Minibinder variants against the KaiA C-terminal domain

The target is the C-terminal domain of the circadian clock oscillator protein KaiA from Thermosynechococcus vestitus.

Target sequence: DTAFFFRRMSPADKRKLLDELRSIYRTIVLEYFNTDAKVNERIDEFVSKAFFADISVSQVLEIHVELMDTFSKQLKLEGRSEDILLDYRLTLIDVIAHLCEMYRRSIPR

Starting binder sequence: MTIESKEDALAFVEEKTDKHRERNGPDNDEARRALAVDVKEIAGSDEDVFKLIVEGFELGVNPR

The predicted pose of the binder on its target:
């Protein structure tokens, strides 16, 4: 099973992958608490791309923090409560638990 | 249990992951959501505890 690891990618390929991951992650966050959304499919898509590129849990946290900073600025400009950002921590844990499970099950021993 | 270190966080993550998998639930999505709820409950609004728990997840797949 051959994978193209993120750290071996050209700078252009790294940027493209991160942009894709950021886009999917934003969708996951926006849909997570919508009971009619197919958010699990978006989570599977994100985690699969991250896993095969060997994206770290720390990189996923960085993606999350960047998005929360963006949302925080928007909420402040609108004069709205930032309490929703704490709820999105559930989203992050769901995603990283899934990614970690894939890493754990795929480690050769 | 209180989370004061990466090692506390790793122990918490492993315990709760094992618990939810052992419940014989057929749906991994529900086990993950139950785990996320456990994290929310122990961290509350404490960002430092939350970040330690994320580090615990990482430590569990990148042992030292």
């Amino acid at each position: 099973d051959t994978a193209f690891f993120f750290r071996r990618m050209s700078p252009a390929d790294k940027r493209k992958l991160l942009d894709e991951l950021r886009s999917i992650y934003r969708t996951i966050v926006l849909e997570y608490f919508n009971t009619d959304a197919k958010v699990n499919e978006r989570i599977d898509e994100f985690v699969s791309k991250a896993f095969f590129a060997d994206i770290s849990v720390s990189q996923v946290l960085e993606i999350h923090v960047e998005l929360m900073d963006t949302f925080s600025k928007q909420l402040k400009l609108e004069g709205r409560s930032e309490d929703i950002l704490l709820d999105y921590r559930l989203t992050l844990i769901d995603v990283i638990a899934h990614l970690c499970e894939m890493y754990r099950r795929s480690i050769p021993r | 249990m209180t989370i004061e270190s990466k090692e506390d966080a790793l122990a918490f993550v492993e315990e709760k992951t094992d618990k939810h998998r052992e419940r014989n639930g057929p749906d991994n999505d529900e086990a993950r959501r139950a785990l996320a709820v456990d994290v929310k409950e122990i961290a509350g609004s404490d960002e430092d505890v939350f970040k330690l728990i994320v580090e615990g997840f990482e430590l569990g797949v990148n042992p030292r």

All structures and binding outcomes described here come from computation, not measurement.

The first mutant combines P26D, D27F, F50Y and V61M. In the starting binder, loop residues Pro26 and Asp27 make no lasting target contact, while on helix 3 Phe50 rests against target Arg89, Leu92 and Ile93, and Val61 against target Cys100 and Tyr103. Predicted affinity is higher, and this mutant becomes the parent. Asp26 forms a salt bridge with target Arg105, and Phe27 covers target Ala97 and Glu101. Tyr50 keeps only the Arg89 contact, and Met61 additionally reaches target Val57. The newly engaged loop is a plausible cause, although no substitution is tested alone.

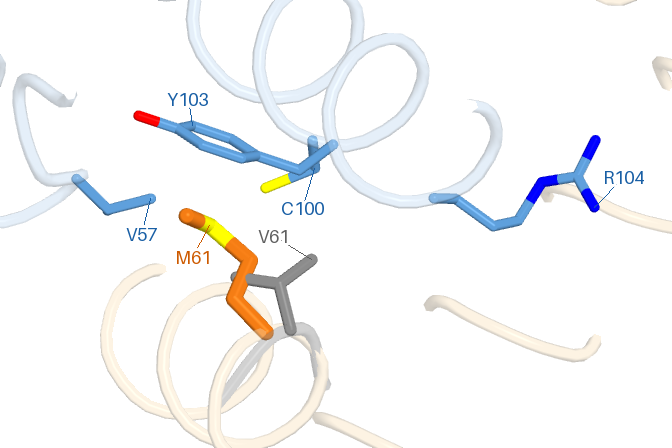
V61M with target Val57, Cys100, Tyr103 and Arg104, showing the old side chain in gray, the new in orange and target residues in blue. These views use one predicted model apiece and draw its polar contacts as dashes; the description keeps to bonds found in a majority of the models.

S45D changes a binder loop serine that only grazes target Arg89. Predicted affinity is essentially unchanged, and the parent stays. Asp45 merely brushes target Leu86 and Arg89, so its charge probably adds little without a salt bridge.

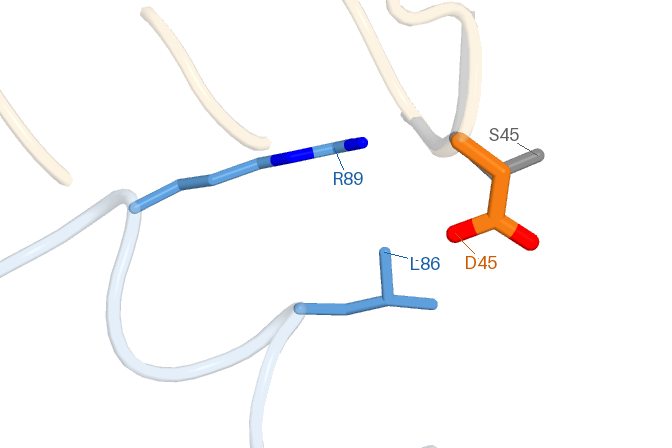
S45D with target Leu86 and Arg89.

F27H and Y50E replace two binder aromatics: Phe27, which lies on target Ala97 and Glu101, and Tyr50, which lies on target Arg89. By the model, the mutant is far less likely to bind, and it is dropped. No reliable bound arrangement emerges, so its contacts cannot be read. Exchanging two broad packing surfaces for more polar groups may be the cost.

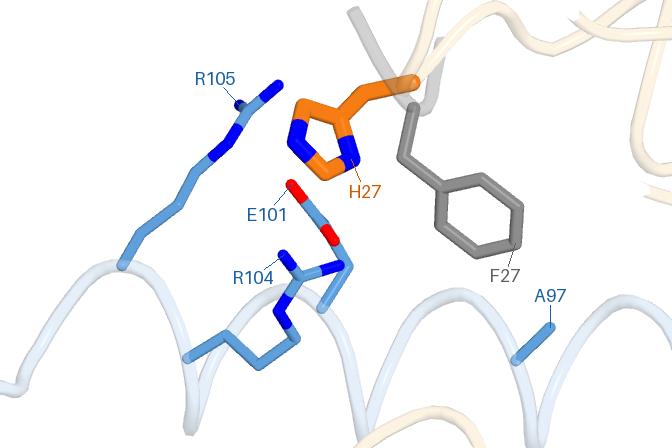
F27H with target Ala97, Glu101, Arg104 and Arg105.

R33E and V37D put two acids on binder helix 2. Arg33 hydrogen-bonds to target Tyr32 and Asn40 and pairs with target Asp94, whereas Val37 scarcely meets target Leu90. The predicted effect is strongly negative, and the parent is kept. Glu33 retains only a faint contact with Asp94, Asp37 has no steady partner, and binder Ala36 loses target Ile93. Charge reversal beside Asp94 is the likeliest explanation, though aspartate, a poor helix former, may also harm position 37.

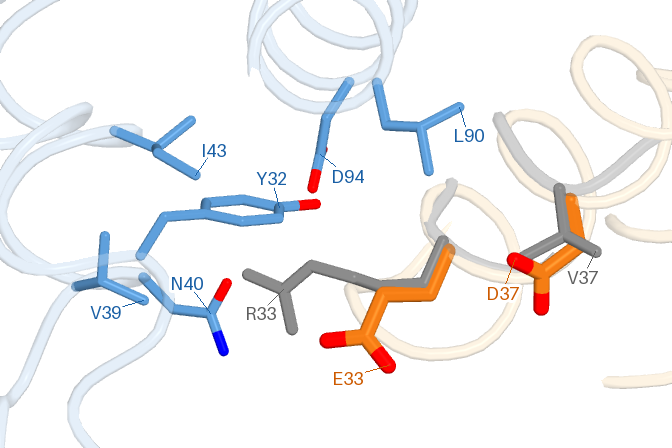
R33E and V37D with target Tyr32, Val39, Asn40, Ile43, Leu90 and Asp94.

The next mutant carries D26Y, R32H, A36Y and S45D. In the parent, Asp26 pairs with target Arg105, and Arg32 pairs with target Asp94 while lying across Ala97 and His98. Binder Ala36 sits against target Leu90 and Ile93, and Ser45 grazes target Arg89. Predicted affinity is much lower, and the mutant is set aside. The salt bridges from positions 26 and 32 disappear. His32 hydrogen-bonds to target His98, and Tyr36 meets target Tyr32 and Leu90. New salt bridges, including one from Asp45 to target Arg89, do not compensate. The lost pairs may matter more, or tyrosine may be too bulky at position 36.

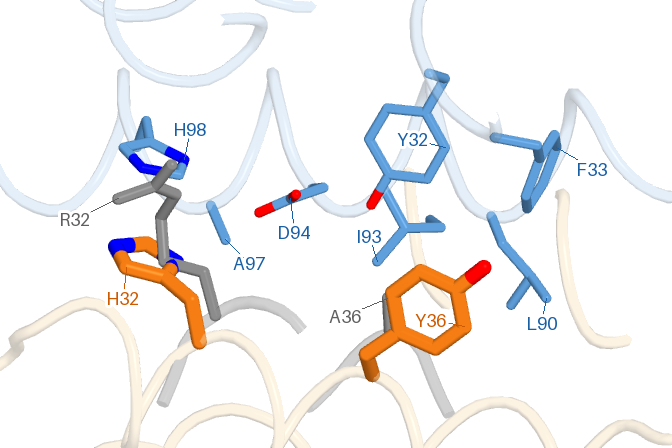
R32H and A36Y with target Tyr32, Phe33, Leu90, Ile93, Asp94, Ala97 and His98.

D29Q and V39F both fall on binder helix 2. Asp29 hydrogen-bonds to target Asn40 near the like charge of target Asp44, and Val39 touches target Ile93. The model makes this mutant much less likely to bind, so the parent stands. Gln29 and Phe39 still meet Asn40 and Ile93 respectively, but binder Arg33 loses its bonds to target Asn40 and Asp94. That indirect loss probably outweighs any relief of repulsion.

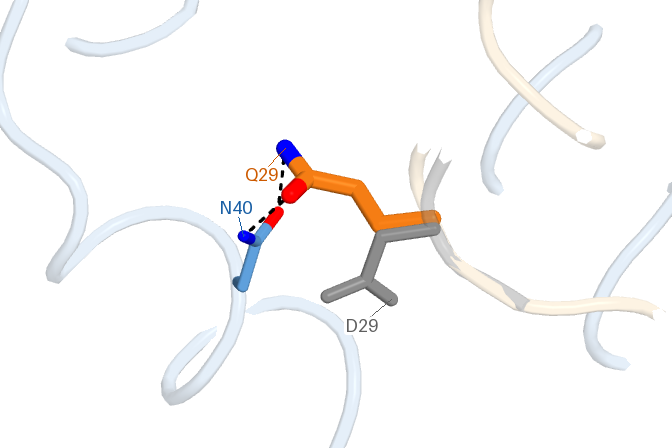
D29Q with target Asn40.

Another mutant pairs D29Q, at the same contact with target Asn40, with R21V. Arg21, on binder helix 1, forms a salt bridge with target Glu101 close to target Arg104. Predicted affinity falls sharply, and neither substitution is kept. Val21 has no steady partner, and although Gln29 holds Asn40, binder Arg33 again leaves Asn40 and Asp94, now for target Asp36. The recurrence suggests that Asp29 helps position Arg33, but D29Q is not tested by itself.

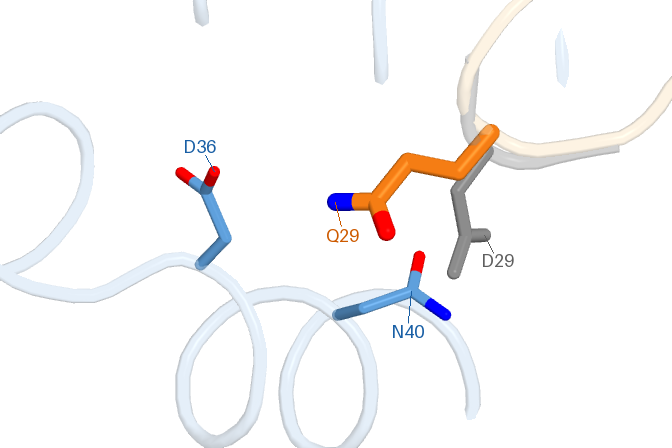
D29Q with target Asp36 and Asn40.

R21Y alone replaces the binder arginine that pairs with target Glu101. The predicted effect is negative, and the parent remains. Tyr21 only skims target Glu101 and Arg104. The salt bridge therefore seems worth more than avoiding the nearby positive charge.

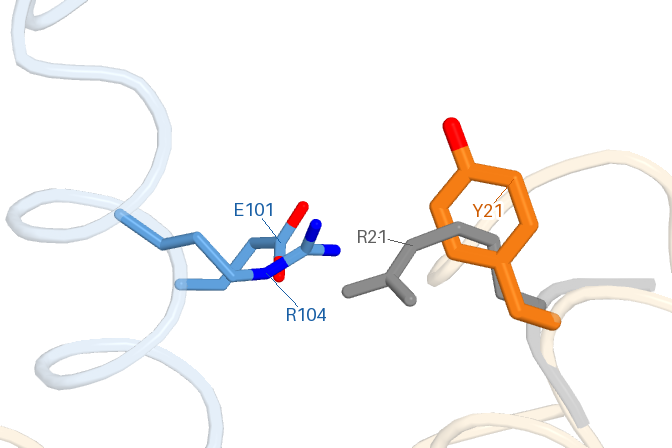
R21Y with target Glu101 and Arg104.

N24Y and A36V alter binder Asn24, a helix 1 residue with no stable target contact, and Ala36, which rests on target Leu90 and Ile93. This mutant is more likely to bind, by the model, and becomes the parent. Tyr24 still has no partner, while Val36 contacts target Leu90 and Asp94. Binder Arg32 gains packing against Asp94 and Tyr50 against Leu90, though Phe57 loses target Ile93. A modestly larger nonpolar group at position 36 may fit more snugly, but an indirect contribution from Tyr24 cannot be excluded.

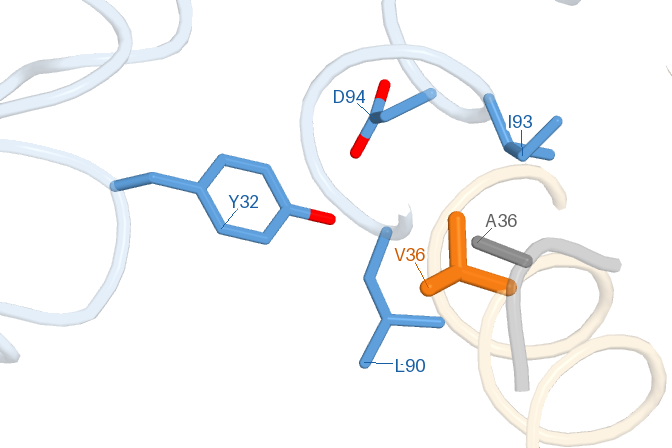
A36V with target Tyr32, Leu90, Ile93 and Asp94.

R21Y, K40Q, D46Y and E47Y remove four charges from the binder. Arg21 pairs with target Glu101, Lys40 lies along target Leu90, and Asp46 grazes target Arg89, with which Glu47 forms a salt bridge. Predicted affinity is far lower, and the parent is retained. Tyr21 hydrogen-bonds to Glu101, Gln40 stays on Leu90, Tyr46 remains marginal, and Tyr47 leans on Arg89. The partners persist but both salt bridges are gone, which suggests that neutral contacts are poor replacements here.

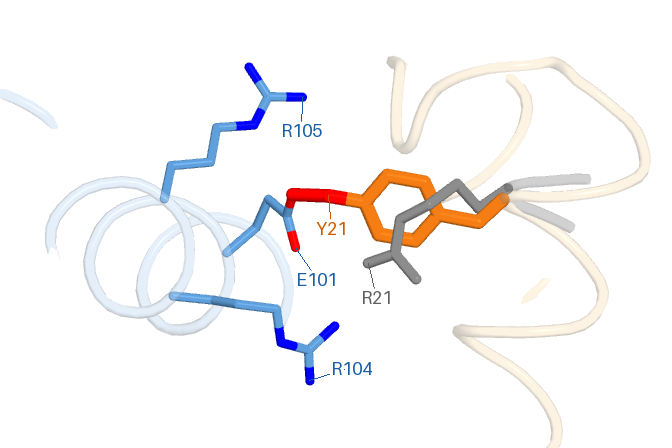
R21Y with target Glu101, Arg104 and Arg105.

S45D, E47D and P63N come next. Binder Ser45 lightly touches target Arg89, Glu47 on helix 3 pairs with it, and Pro63 has no lasting contact. The predicted effect is slightly positive, and all three substitutions pass into the parent. Asp47 preserves the salt bridge, Asp45 remains peripheral, and Asn63 finds no partner. Binder Ile53 now reaches target Ile93, perhaps through a small settling of the helix, but the contacts single out no substitution.

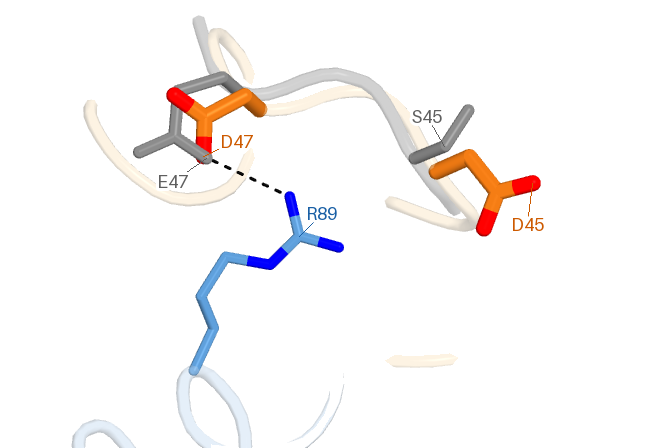
E47D and S45D with target Arg89.

A further mutant combines R33E, D47L, F57V and L59F. Binder Arg33 engages target Tyr32, Asn40 and Asp94, Asp47 pairs with target Arg89, Phe57 covers target Ile96, Ala97 and Cys100, and Leu59 has no steady contact. Binding becomes far less likely in the model, and the mutant is discarded. The binder cannot be placed on the target with confidence. Removing two charge pairs and shrinking a hydrophobic anchor could each contribute.

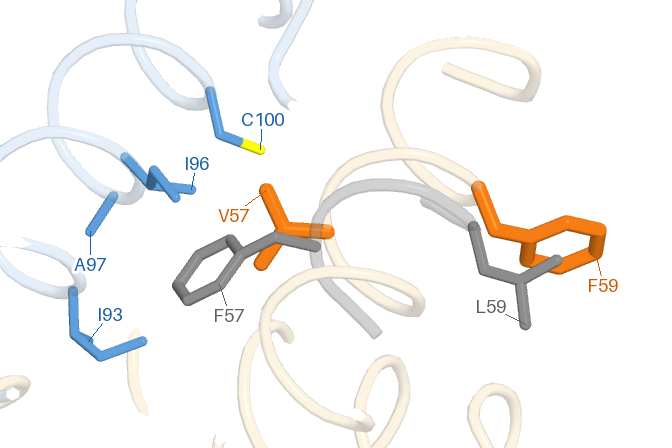
F57V and L59F with target Ile93, Ile96, Ala97 and Cys100.

D47E lengthens the binder acid that pairs with target Arg89. The predicted effect is about neutral, so the parent keeps Asp47. Glu47 makes the same salt bridge, implying that side-chain length matters little between these two acids.

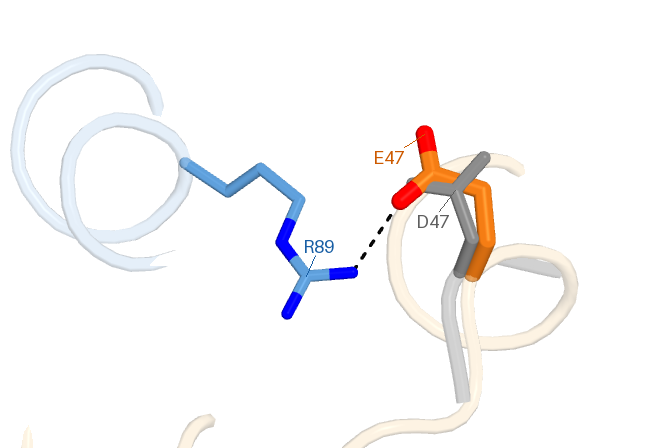
D47E with target Arg89.

M61V restores the starting residue where binder Met61 rests against target Cys100 and Tyr103. Predicted affinity is slightly higher, and the substitution is kept. Val61 holds both contacts, and binder Glu58 gains a hydrogen bond to the backbone of target Ser58. The smaller, less flexible side chain may let helix 3 seat a little better, which also suggests that V61M did not drive the first mutant's gain.

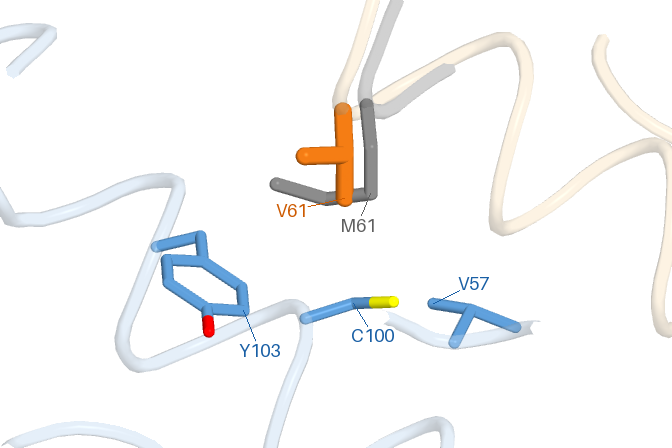
M61V with target Val57, Cys100 and Tyr103.

This mutant is the best overall, with a confidently modelled interface and much higher predicted affinity than the start. It carries N24Y, P26D, D27F, A36V, S45D, E47D, F50Y and P63N.

Final binder sequence: MTIESKEDALAFVEEKTDKHRERYGDFNDEARRALVVDVKEIAGDDDDVYKLIVEGFELGVNNR

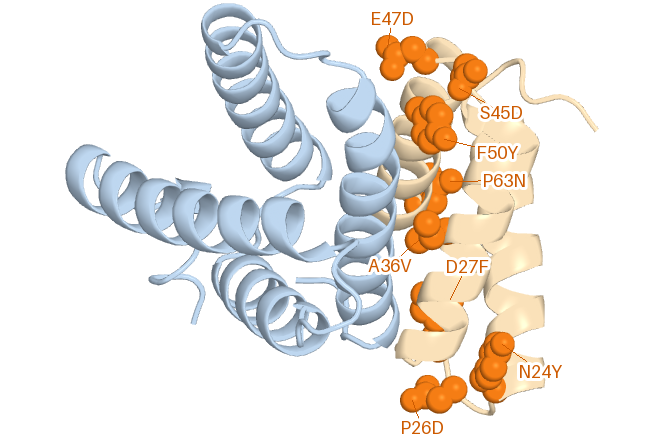
The whole final complex, with the target in pale blue, the binder in pale orange and side chains that differ from the start as orange spheres.

Against this target, the predictions favor a nonpolar center bordered by complementary charges. Binder Val36, Val39, Tyr50, Ile53, Val54, Phe57 and Val61 cover the target surface formed by Leu90, Ile93, Ile96, Ala97, Cys100 and Tyr103, and binder Phe27 extends that cover from the loop. Compact hydrophobic side chains appear to suit binder positions 36 and 61, and aromatic ones 27, 50 and 57. Around them, the favored designs keep Arg32 and Arg33 facing target Asp94, Arg21 facing target Glu101, Asp26 facing target Arg105, Asp29 beside target Asn40, and either acid at position 47 facing target Arg89.

The predictions disfavor trading these salt bridges for neutral contacts, most clearly at binder position 21. On the less direct evidence of combined substitutions, they also argue against an acid at 33, glutamine at 29, a bulky ring at 36, and small or more polar replacements for the interface aromatics.